# Redesigning a minibinder for a bacterial DUF302 domain-containing protein

Target sequence: MSTSDPQTIPFDGVRLRYSSTKSFDELVNAVLNDVGREPVPIDDIGKLYPDWESYEHEVQSHVGPHGFMLFGSFNHGGWIAKAGIHRKVLRLVIGNPLIAITMISHDVTAGLFAPVELLLTEEENDTSALTYVVPSSLMVVEPNPPLLSAAQALDAKLAALAADVSGT

Starting binder: NEELKKELEKLEKEKKKVQKEMREAQRKNRKAFIKLLISGGKGPDAEEYKRKMDEYIDQIMKLQKEYAAISKKIREVEKKL

Folding the sequences together gives this model.
Amino acid sequence: MSTSDPQTIPFDGVRLRYSSTKSFDELVNAVLNDVGREPVPIDDIGKLYPDWESYEHEVQSHVGPHGFMLFGSFNHGGWIAKAGIHRKVLRLVIGNPLIAITMISHDVTAGLFAPVELLLTEEENDTSALTYVVPSSLMVVEPNPPLLSAAQALDAKLAALAADVSGT
Amino acid sequence: NEELKKELEKLEKEKKKVQKEMREAQRKNRKAFIKLLISGGKGPDAEEYKRKMDEYIDQIMKLQKEYAAISKKIREVEKKL
Repeated sequence: MSTSDPQTIPFDGVRLRYSSTKSFDELVNAVLNDVGREPVPIDDIGKLYPDWESYEHEVQSHVGPHGFMLFGSFNHGGWIAKAGIHRKVLRLVIGNPLIAITMISHDVTAGLFAPVELLLTEEENDTSALTYVVPSSLMVVEPNPPLLSAAQALDAKLAALAADVSGT
Repeated sequence: NEELKKELEKLEKEKKKVQKEMREAQRKNRKAFIKLLISGGKGPDAEEYKRKMDEYIDQIMKLQKEYAAISKKIREVEKKL
């Protein structure tokens, strides 16, 4: 087997899409009310708090009701309008290092899919949708029960957030 | 050394079979878990899906022990070659 060729690691992702009677703006507000409106500077926090106990304490102060905080956003709707596509599209990056460590401690490559991303889209008739990929379907390739258990706990937290904010 | 090579081939086949069984159990666990996730853990079928999900996790753990045992035997045979 040649070590110069990249290793192929196929997996089957599961995407969940939650339709909502909320408008796009109402859905965005519902999510930001939960995860926070200001991105948390998580890398800077990591640099300022060198031991786990103080890091954990500071991170915990940013955690929203479903276990997440906001790390960033990409307003796709803003720039695609220049190409003639008039539709509100917002990608949010949310997570929690205290959750991520429960997966990364069993497989550091789980970090490829932490933090998680939500896509909020404007839909017809002033409605909206929230879409994401189920984290365990991305993180657990080869059987790994401790990783699977931790990843499915994250799946449940994310589904609870999605259902709450979308009104389903 | 011919006898050891034949044993190694047999062990590699067993390892591959166990690995395939673990992947199938993981696939079944995922299907059951997604149904629970979508339902919010409610409804008349939720207890059955929880039971199936836990059963498949236990099966994965059992098969993982078998996989480790076979891998150890392979290393022992390889040392003799």

All structures and binding effects described here are computed, and none has been measured.

## Variant 1

Q: What do R23K and F33Y do to the starting binder, our first template?

A: They are predicted to destabilize the complex. Binder R23 forms a salt bridge with target E142 and rests on P143, while F33 lies against target Q152 and D155. Both replacements are conservative, yet the variant has no reliable pose to explain the loss.

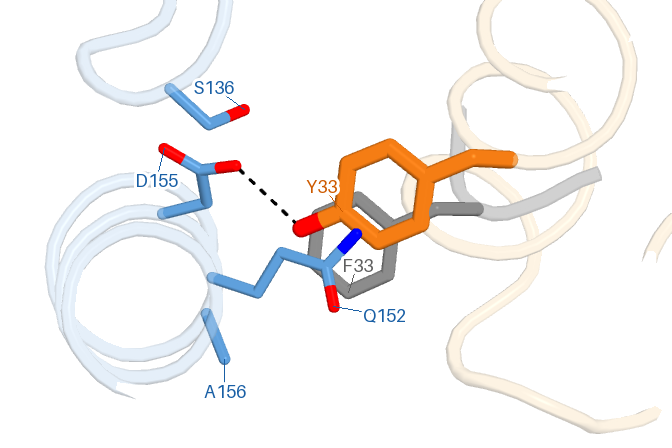
F33Y near target Q152 and D155, with the old side chain gray, the new one orange and target residues blue. Here and below, any dashes link polar atoms that lie close in one sampled model; some don't hold up in repeat predictions, and the text doesn't count them.

## Variant 2

Q: How does the binder fare with Q19F and Q26I?

A: It is predicted to bind worse. Binder Q19 only grazes target E142, but Q26 hydrogen-bonds to the backbone of target V141 and contacts P143. Isoleucine cannot make that bond, though the uncertain pose leaves the cause open.

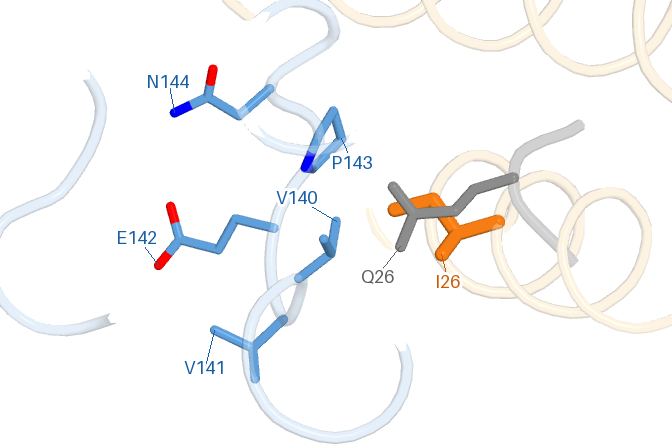
Q26I beside target V141, E142 and P143.

## Variant 3

Q: What follows from Q26A, I34H and I60T?

A: Predicted binding is far worse, with no dependable pose. In the template, binder Q26, I34 and I60 meet target V141, V134 and P145, respectively. Smaller or more polar side chains may weaken all these sites at once.

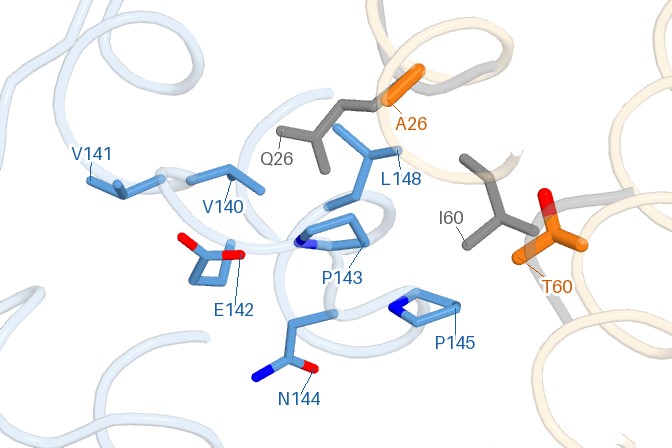
Q26A and I60T, overlaid on the template's pose, near target V141, P143 and P145.

## Variant 4

Q: What about F33Q with I34Y?

A: This pair is predicted to destabilize the complex severely. It removes the binder ring lying on target Q152 and D155 and puts a bulkier residue where I34 meets target V134. Either could matter, as the new arrangement is unresolved.

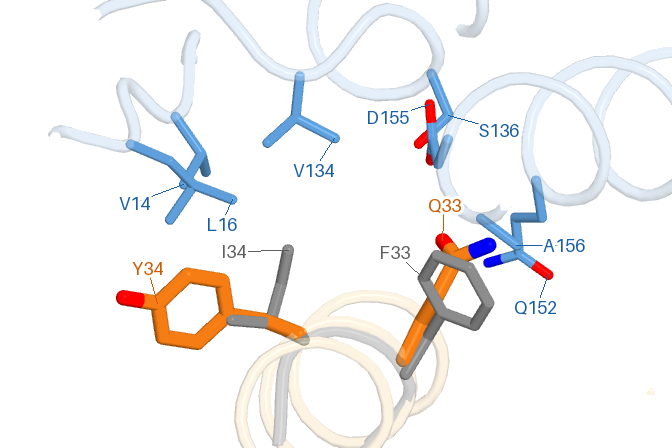
F33Q and I34Y, overlaid on the template's pose, near target V134, Q152 and D155.

## Variant 5

Q: What happens with L37V and Q64T?

A: The variant is predicted to bind worse. Binder L37 reaches target D155, A156 and A159, and Q64 rests on target P145. Shorter, beta-branched residues may fall short and suit helices less well, but no convincing pose confirms this.

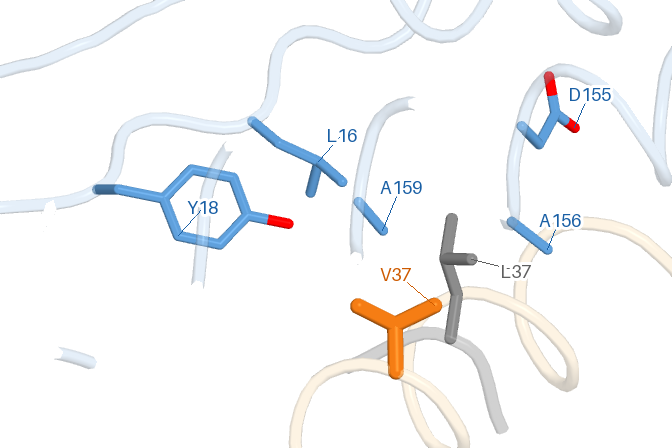
L37V near target D155, A156 and A159.

## Variant 6

Q: How do R23P and M61I affect the complex?

A: They are predicted to destabilize it, leaving the binder's placement uncertain. Proline gives up the salt bridge to target E142 and may distort the binder's first helix. M61I also reshapes a side chain lying on target P145.

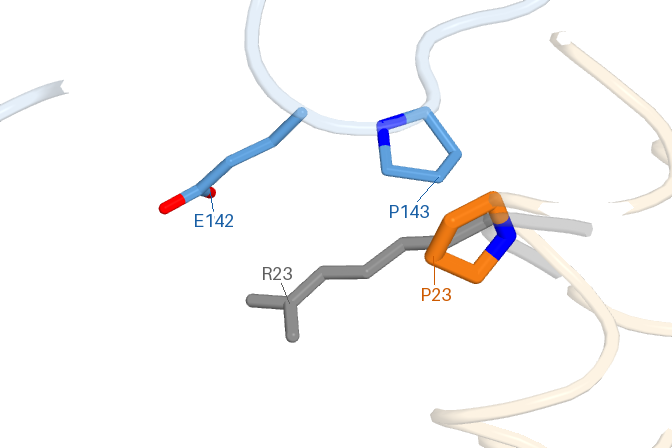
R23P beside target E142 and P143.

## Variant 7

Q: What comes of R23Y, N29Y and R30D?

A: The binder is predicted to bind far worse and finds no trustworthy pose. Its original residues here pair with target E142, Q152 and the V140 backbone, respectively. Trading two arginines for tyrosine and aspartate also makes it more negative, which may suit this acidic surface poorly.

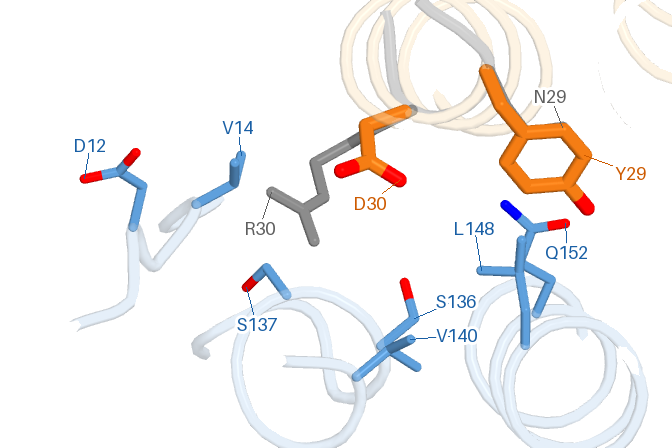
R30D and N29Y, overlaid on the template's pose, near target V140, L148 and Q152.

## Variant 8

Q: Where do Q26V and L37Y lead?

A: They lead to worse predicted binding. Valine cannot hydrogen-bond to target V141 as binder Q26 does, and tyrosine may be too large for L37's place against target A156 and A159. Without a reliable pose, both ideas remain guesses.

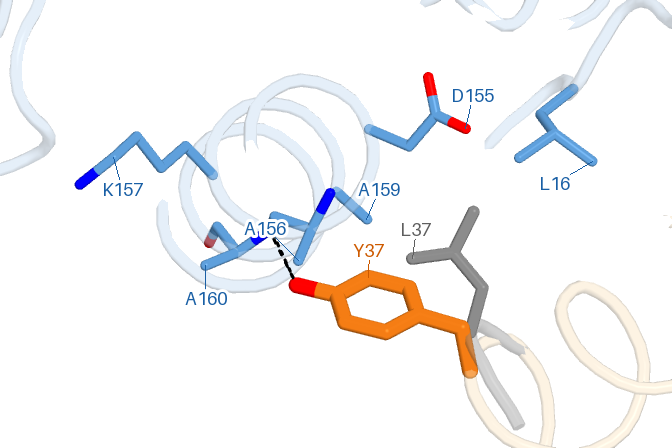
L37Y near target D155, A156 and A159.

## Variant 9

Q: What is the effect of Q26E and R30E?

A: The complex is predicted to be less stable. Binder Q26 and R30 hydrogen-bond to the target backbone at V141 and V140. Glutamate cannot donate such bonds and may be repelled by target E142, although its placement is unclear.

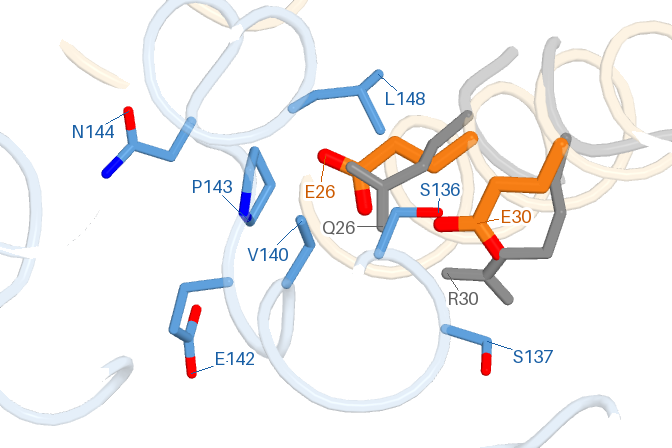
Q26E and R30E near target V140, E142 and P143.

## Variant 10

Q: How does F33L with L37N compare?

A: It is predicted to bind worse, with no settled pose. Binder F33 and L37 cover the target helix from Q152 to A159. Losing a ring and making the leucine polar plausibly thins that cover.

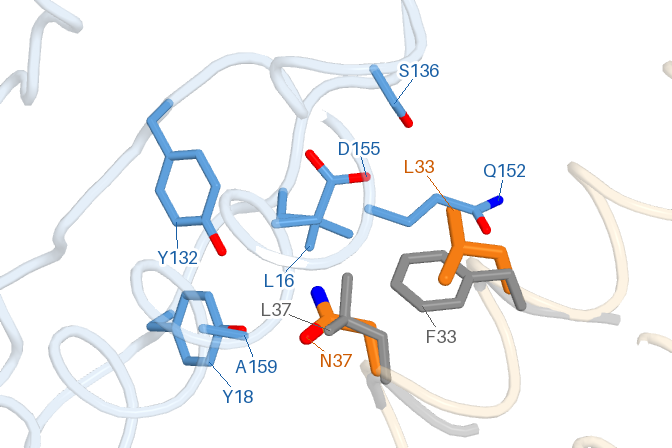
F33L and L37N, overlaid on the template's pose, near target Q152, D155 and A159.

## Variant 11

Q: What do R23Y and R30M bring?

A: They are predicted to stabilize the complex, and this becomes the template. Binder Y23 lies against target E142 and P143 without the old salt bridge. M30 trades arginine's hydrogen bond to target V140 for nonpolar contact with L148. Binder Q26 shifts its bonding from the target backbone at V141 to E142 and N144.

R23Y also appears in variant 7, so that loss more likely involves N29Y or R30D.

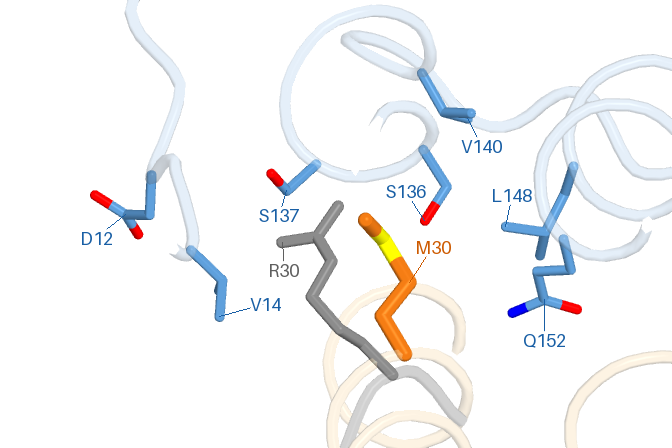
R30M near target S136, V140 and L148.

## Variant 12

Q: What happens with N29S and Q64Y?

A: The variant is predicted to bind far worse, and its pose is doubtful. In this template, binder N29 hydrogen-bonds to target Q152, and Q64 to the target's P143 backbone. Serine may be too short to keep its bond, but this pair alone cannot assign blame.

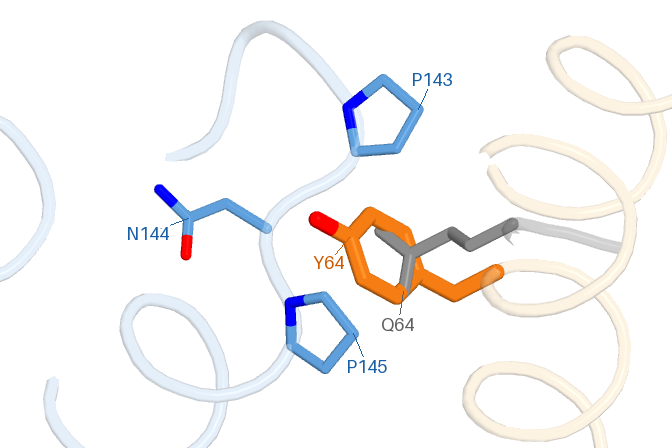
Q64Y beside target P143, N144 and P145.

## Variant 13

Q: How does the template respond to F33H and I60L?

A: It is predicted to bind better, so both carry forward. Binder H33 keeps a ring against target Q152 and D155 and adds a hydrogen bond to D155, plausibly a good match for this polar patch. L60 only brushes target P143, P145 and L148, whereas I60 sat on P145.

Elsewhere, binder Q26 returns to target V141, M30 moves from target L148 to S136, and I57 meets L148.

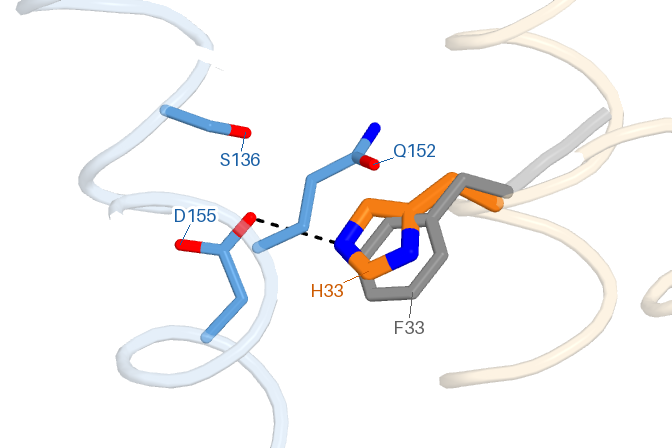
F33H beside target Q152 and D155.

## Variant 14

Q: What results from M22F and M30S?

A: They are predicted to destabilize the complex greatly. Binder F22 extends methionine's contact with target P143 to P145, but S30 loses target S136 and scarcely reaches Q152. Binder L37 gains target A156, while Y23 loses target E142 and Q26 its bond to V141. Shortening position 30 may leave a gap, or F22 may displace its neighbors.

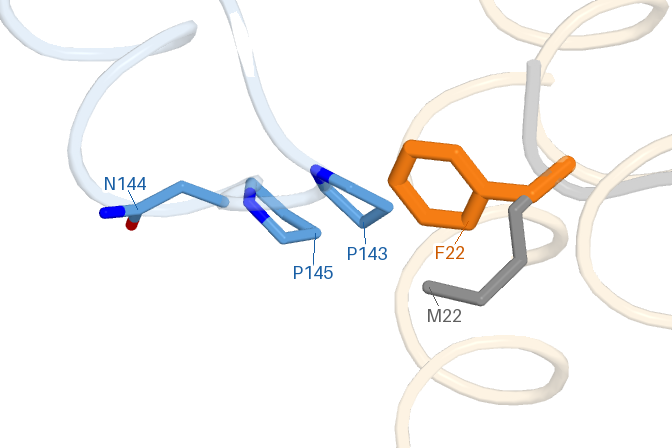
M22F near target P143, N144 and P145.

## Variant 15

Q: What about I57F with Q64Y?

A: The pair is predicted to stabilize the complex and enters the template. Binder I57 contacts target L148, whereas F57 spans P145, L148 and S149. Y64 takes over glutamine's contact with target P145, and binder M53 now meets target Q152. Aromatic rings often sit well on proline, which may explain the gain.

Since Q64Y is tolerated here, suspicion in variant 12 shifts toward N29S, though the templates differ.

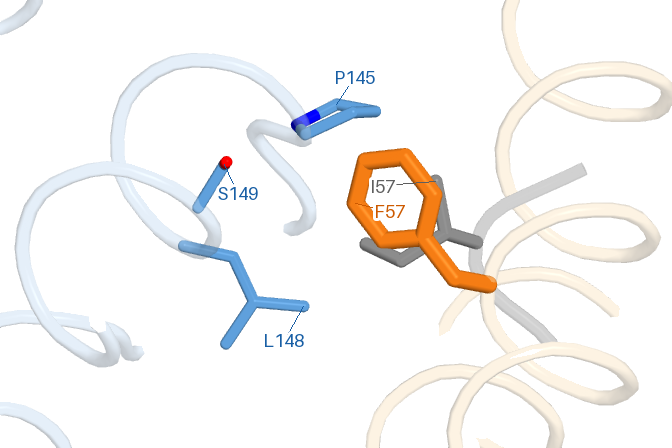
I57F near target P145, L148 and S149.

## Variant 16

Q: What do Q26M, M61E and S71D do together?

A: The binder is predicted to bind better, and all three are kept. Binder M26 gives up the hydrogen bond to target V141 and lies along E142 and P143. That bond is apparently dispensable here, and methionine's flexible reach may offer what the earlier replacements at 26 lack. E61 stays on target P145, as methionine did, and neither S71 nor D71 contacts the target consistently. Their individual contributions are unknown.

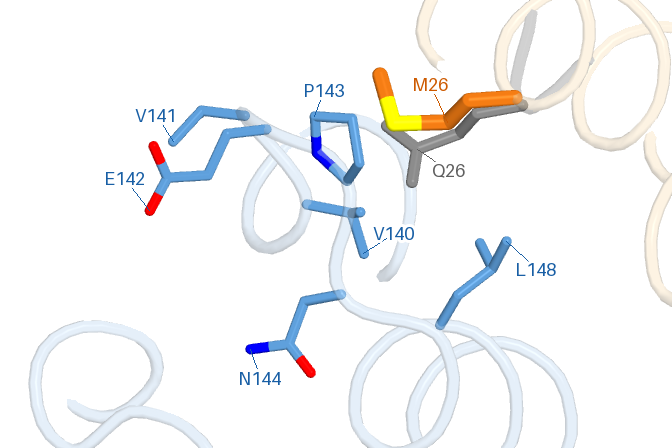
Q26M beside target V141, E142 and P143.

## What this target wants

Variant 16 is the best overall, with a confidently modelled interface and far better predicted binding than the start.

Final binder: NEELKKELEKLEKEKKKVQKEMYEAMRKNMKAHIKLLISGGKGPDAEEYKRKMDEYFDQLEKLYKEYAAIDKKIREVEKKL

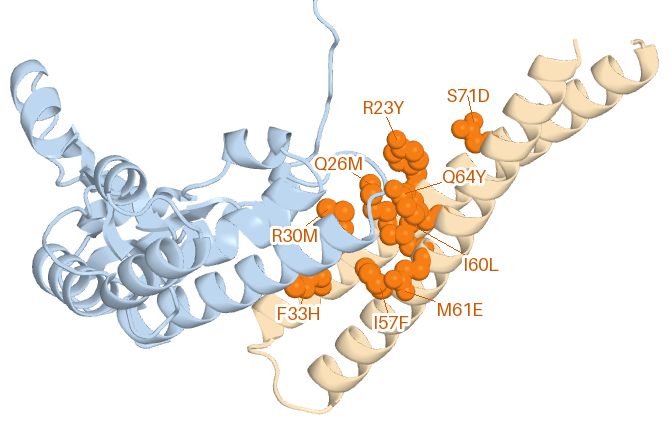
The final complex, with the target pale blue, the binder pale orange and side chains that differ from the start as orange spheres.

The predictions favor broad side-chain cover of the target loop at E142 and P143, supplied by binder M22, Y23 and M26. Next to it, target P145 suits aromatic rings at binder positions 57 and 64, accompanied by L60 and E61. Target L148 takes long or bulky nonpolar residues, here M30 and F57.

Along the target helix, the favored binder keeps hydrogen-bonding partners: N29 for target Q152 and the H33 ring for D155. Binder M53 adds contact with target Q152, L37 lies on target D155, and I34 covers target V14 and V134.

The predictions disfavor acidic or small residues at binder position 30, short, beta-branched or acidic ones at 26, proline at 23, and the replacements tried at 29, 34 and 37. Every variant changes several residues together, so these preferences are inferences from combinations.